The target is a C_GCAxxG_C_C family protein from the PVC group.

Target sequence: MPIQKVLTAYTQERLNCAQSVLRGFQDKTGISQEAIDEARAFGGGRAYEGRCGALYAALELIKSSQAKEAMIHTFIQQAGSDKCREIRKIGKLKCIDCVRLAAEELVKLSDTNFIQ

Starting antibody Fv, with heavy (HC) and light (LC) chains each numbered sequentially: VH: EVQLVESGAEVKKPGASVKVSCKASGYTFTRYEMHWVRQAPGQRLEWMGWIHVKEDSTKYSQKFQDRVTITRDTSASTAYMELSSLRSEDTAIYYCARGYGDLSSILTGGVTTSGIYWGQGTLVTVSS VL: QSALTQPASVSGSPGQSITISCTGTSSDVDDMDYVSWFQQHPGKAPKLMLYDVSKRASGVSSRFSGSKSGNTASLTISGLQAEDEADYYCSSDLEDKTWVFGGGTKLTVL

All structures and binding outcomes here are computed, not measured.

## Mutant 1

Problem: What follows from D to N at LC positions 31 and 33?

Solution: Predicted affinity is lower than for the starting design. LC N31 gains a hydrogen bond to target R46, but LC N33 loses the salt bridge to target R40. Neutral amides probably suit these arginines less well than acids do.

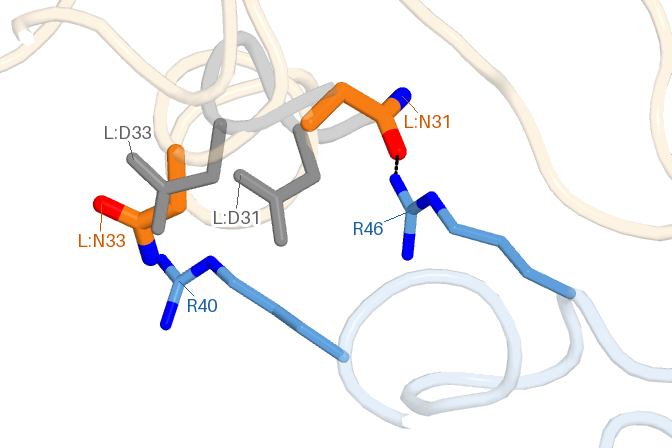
LC D to N at positions 31 and 33, with old side chains gray, new ones orange and target R40 and R46 blue. Dashes in these pictures mark polar contacts in a single prediction; some don't hold up in repeat predictions, and the text doesn't count them.

## Mutant 2

Problem: How does S to Q at HC position 104 fare alongside D to S at LC position 33 and Y to R at LC position 34?

Solution: It comes out behind the start in the prediction. The LC substitutions remove a salt bridge and hydrogen bonds to target R40, and put a possibly unwelcome positive charge beside it. HC position 104 still only grazes target E60.

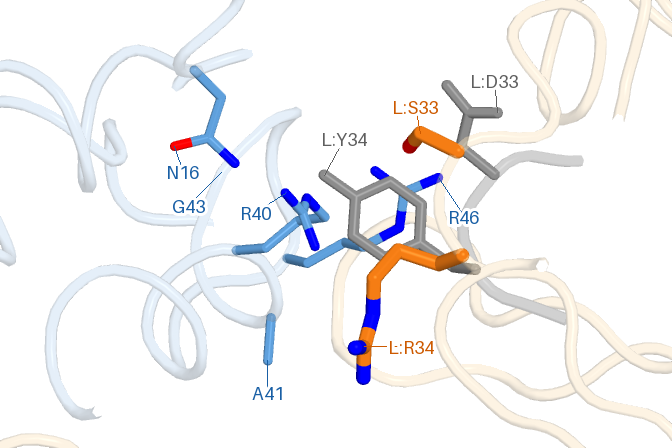
LC Y to R at position 34 and D to S at position 33, near target R40, A41 and R46.

## Mutant 3

Problem: What happens with E to L at HC position 55 and G to A at HC position 101?

Solution: The pair is predicted to improve binding and becomes the best design so far. The contacts do not explain why: HC position 55 has no lasting target contact before or after, and HC A101 merely brushes target F42.

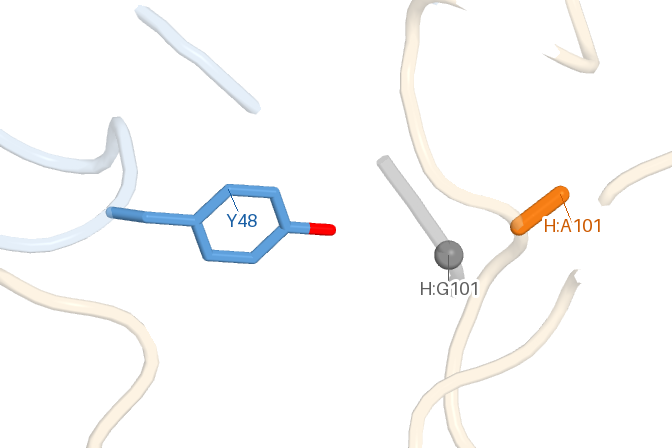
HC G to A at position 101, with target Y48.

## Mutant 4

Problem: What does T to Y at HC position 113 do together with K to P at LC position 97?

Solution: Predicted affinity falls far below that of the best design so far. HC T113 lay against target E38 and LC K97 against target F42. The mutant cannot be placed reliably, so crowding by tyrosine or loop distortion by proline is only conjecture.

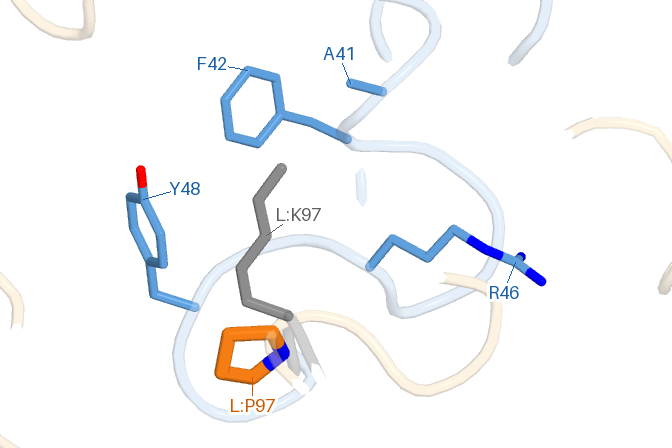
LC K to P at position 97, overlaid on the earlier pose near target F42 and Y48.

## Mutant 5

Problem: How does the interface take I to Y at HC position 106 and L to K at HC position 107?

Solution: The mutant comes out far behind in the prediction. HC Y106 still meets target A35 and E38. However, HC L107 touched target L22, I31, E60 and I115, and lysine retains only I115. This largely hydrophobic patch probably disfavors a charged side chain.

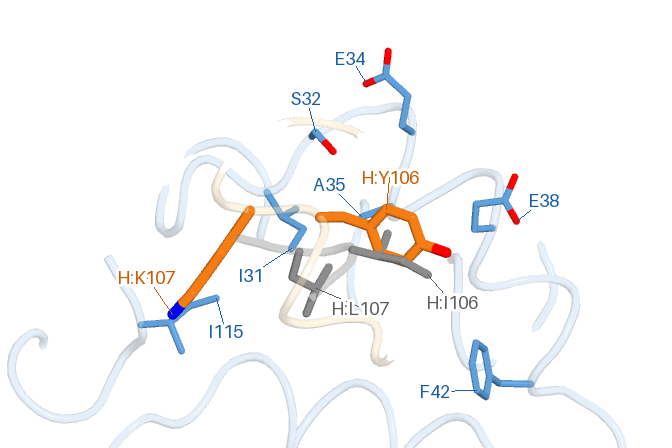
HC I to Y at position 106 and L to K at position 107, near target I31, A35, E38 and I115.

## Mutant 6

Problem: What about E to H at LC position 95 with K to V at LC position 97?

Solution: These substitutions are predicted to impair binding severely. They remove the acid that paired with target R85 and the lysine that rested on target F42. No dependable bound structure emerges to show which matters more.

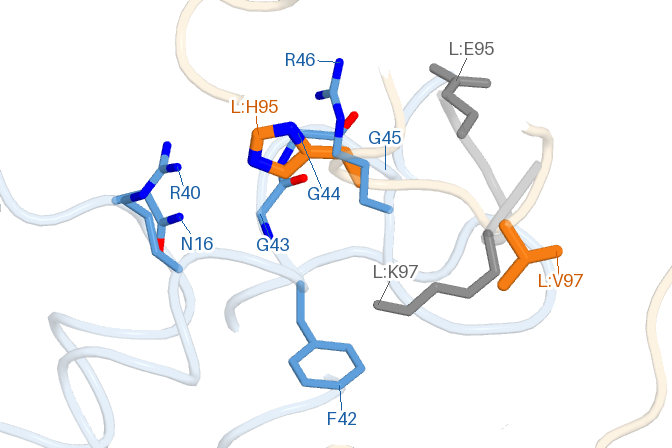
LC E to H at position 95 and K to V at position 97, overlaid on the earlier pose near target F42, G45 and R46.

## Mutant 7

Problem: What results from L to A at HC position 103, T to I at HC position 113 and D to E at LC position 33?

Solution: Predicted affinity is much lower, and the binding geometry is uncertain. HC L103 sat among target A39, F42, Y56 and E60. Alanine would plausibly leave that pocket underfilled, though the other substitutions may contribute.

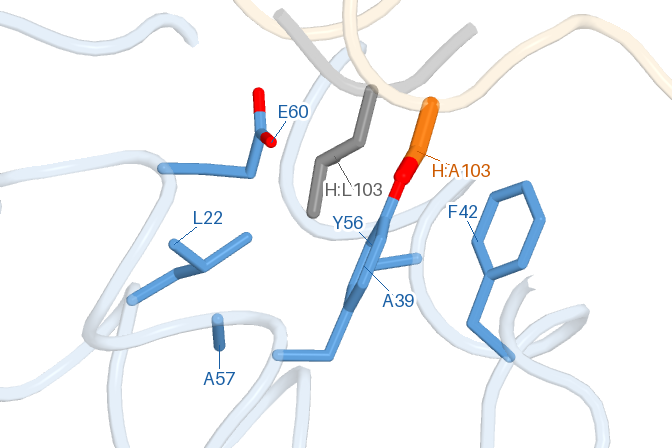
HC L to A at position 103, among target A39, F42, Y56 and E60.

## Mutant 8

Problem: How does L to F at HC position 103 fare with D to A at LC position 93?

Solution: The prediction puts it far behind. HC F103 adds contacts with target L22 and A57, and LC A93 keeps the backbone hydrogen bond to target R46, but LC D52 loses its salt bridge to target R40. The ring may fit poorly despite touching more residues.

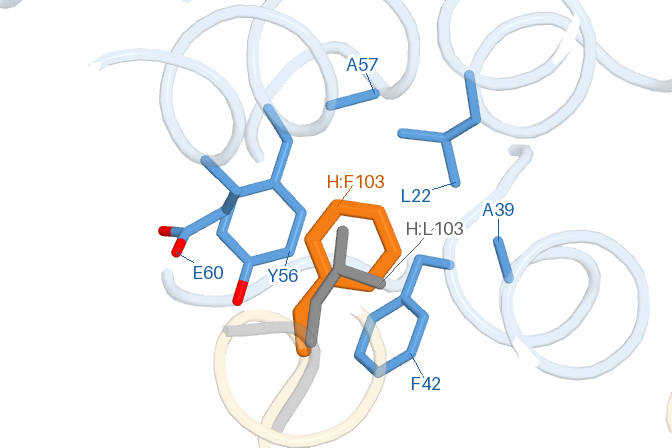
HC L to F at position 103, among target L22, F42, Y56 and A57.

## Mutant 9

Problem: What if T to Y at HC position 113 accompanies K to E at LC position 97?

Solution: Predicted affinity is far lower. The old residues touched target E38 and F42, while the new ones have no trustworthy placement. Because the tyrosine is also present, the charge reversal cannot be singled out.

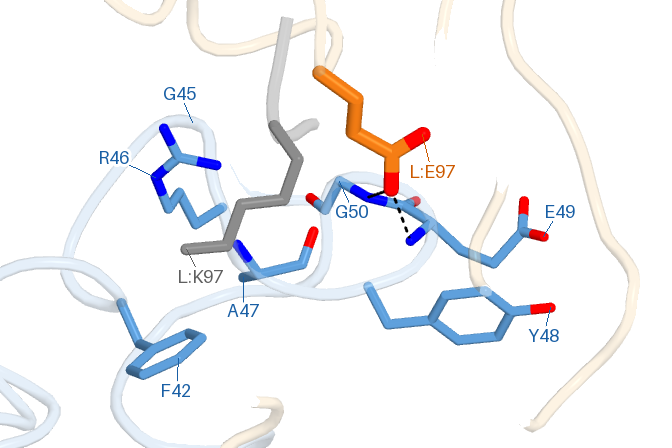
LC K to E at position 97, near target F42, Y48 and E49.

## Mutant 10

Problem: What comes of T to G at HC position 113, A to P at LC position 57 and D to T at LC position 93?

Solution: The mutant comes out ahead in the prediction, and all three substitutions carry forward. LC T93 keeps the backbone hydrogen bond to target R46 and adds packing against it, which may help. HC G113 gives up target E38, suggesting that contact is dispensable. LC position 57 stays off the interface.

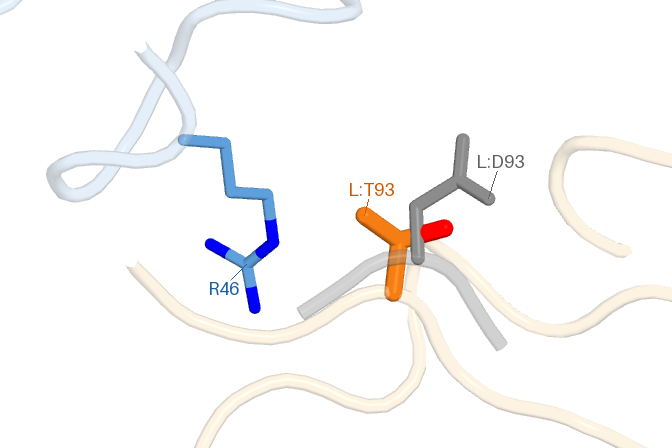
LC D to T at position 93, beside target R46.

## Mutant 11

Problem: What is the effect of L to V at HC position 103 with L to Q at LC position 94?

Solution: The pair is predicted to impair binding greatly. LC position 94 hardly meets target R46 either way. HC V103 stays in the pocket, but HC I106 loses target F42 and HC L107 loses target L22. The shorter, branched valine may shift the loop.

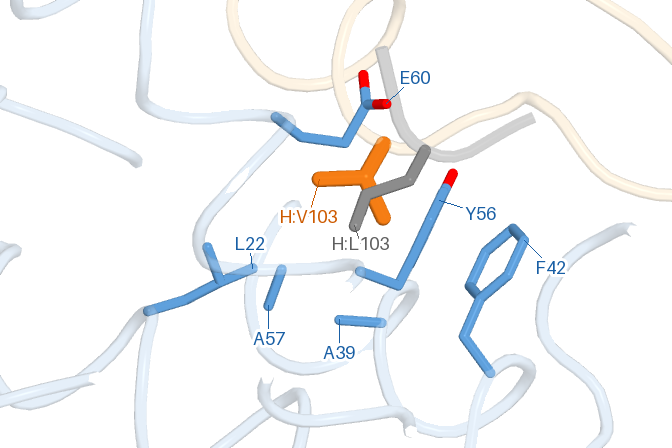
HC L to V at position 103, among target L22, F42, Y56 and E60.

## Mutant 12

Problem: How do S to E at HC position 104, T to D at LC position 93 and L to E at LC position 94 combine?

Solution: Predicted affinity is about unchanged, so the best design so far stands. HC E104 brings negative charge near target E60, and LC D93 loses packing on target R46. Salt bridges elsewhere both form and break, perhaps evening things out.

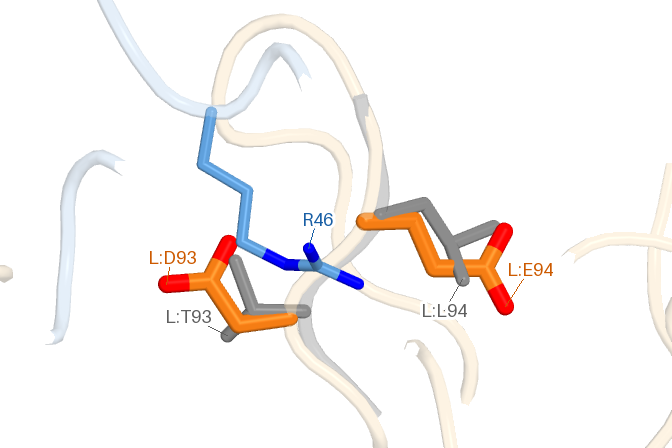
LC T to D at position 93 and L to E at position 94, beside target R46.

## Mutant 13

Problem: What follows from S to R at HC position 104 and Y to L at LC position 34?

Solution: Predicted affinity is higher, and both substitutions are kept. Where serine only skimmed target E60, HC R104 forms a salt bridge, bonds to the backbone of target E60 and I62, and leans on target I115. This probably outweighs its closeness to target K68. LC L34 trades a hydrogen bond to target R40 for packing, and may also contribute.

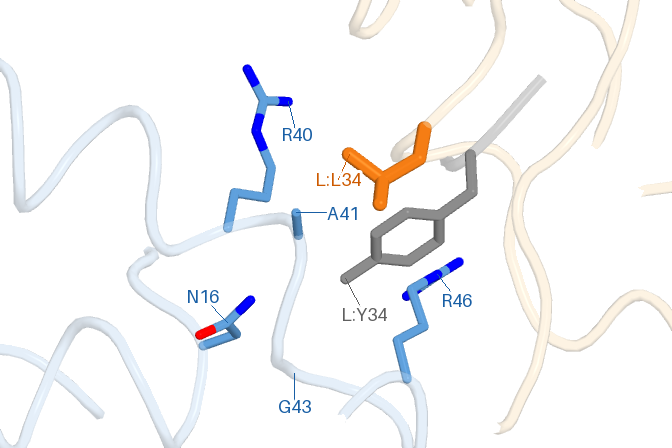
LC Y to L at position 34, near target R40, A41 and R46.

## Mutant 14

Problem: How does K to Q at LC position 55 fare with E to W at LC position 95?

Solution: It comes out far behind in the prediction. LC Q55 loses the salt bridge to target E38, and LC W95 loses the one to target R85. Tryptophan's new packing against target G50 and R85 apparently cannot compensate.

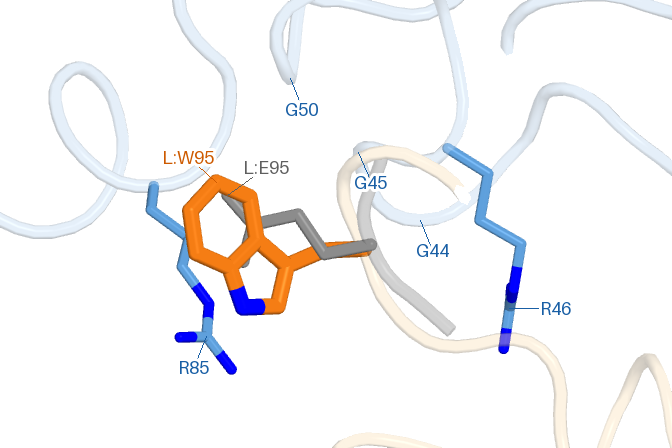
LC E to W at position 95, near target G45, G50 and R85.

## What the predictions favor

Mutant 13, which includes the substitutions of mutants 3 and 10, is the best overall, with a confidently modelled interface and much higher predicted affinity than the start.

Its sequence: VH: EVQLVESGAEVKKPGASVKVSCKASGYTFTRYEMHWVRQAPGQRLEWMGWIHVKLDSTKYSQKFQDRVTITRDTSASTAYMELSSLRSEDTAIYYCARGYADLRSILTGGVTGSGIYWGQGTLVTVSS VL: QSALTQPASVSGSPGQSITISCTGTSSDVDDMDLVSWFQQHPGKAPKLMLYDVSKRPSGVSSRFSGSKSGNTASLTISGLQAEDEADYYCSSTLEDKTWVFGGGTKLTVL

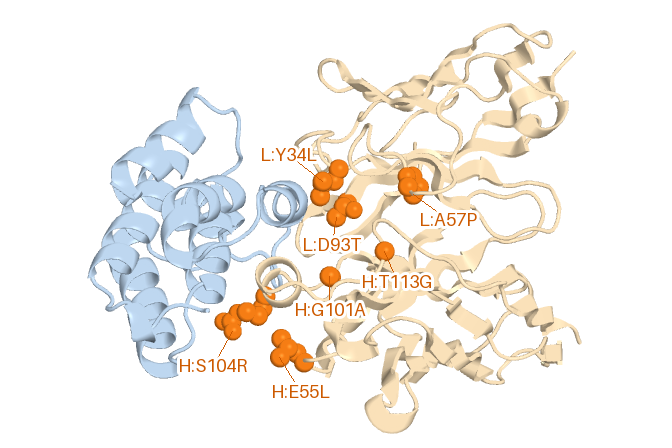
The final complex, with the target pale blue, the binder pale orange and substituted side chains as orange spheres.

Every mutant combines substitutions, so preferences at single positions are inferred. The predictions favor aliphatic HC L103, I106 and L107 on the hydrophobic surface around target L22, F42 and Y56, with arginine at HC position 104 reaching target E60. HC W50, H52, L55 and S57 surround target Y48.

On the LC, they favor complementary charges, with D31 facing target R46, E95 facing target R85 and K55 facing target E38. Uncharged LC L34 and T93 suit the surface around target R46, and LC K97 rests on target F42.

The predictions argue against resizing HC L103, charging HC position 107, adding bulk at HC position 113, replacing LC K97, or removing the acids at LC positions 33 and 95.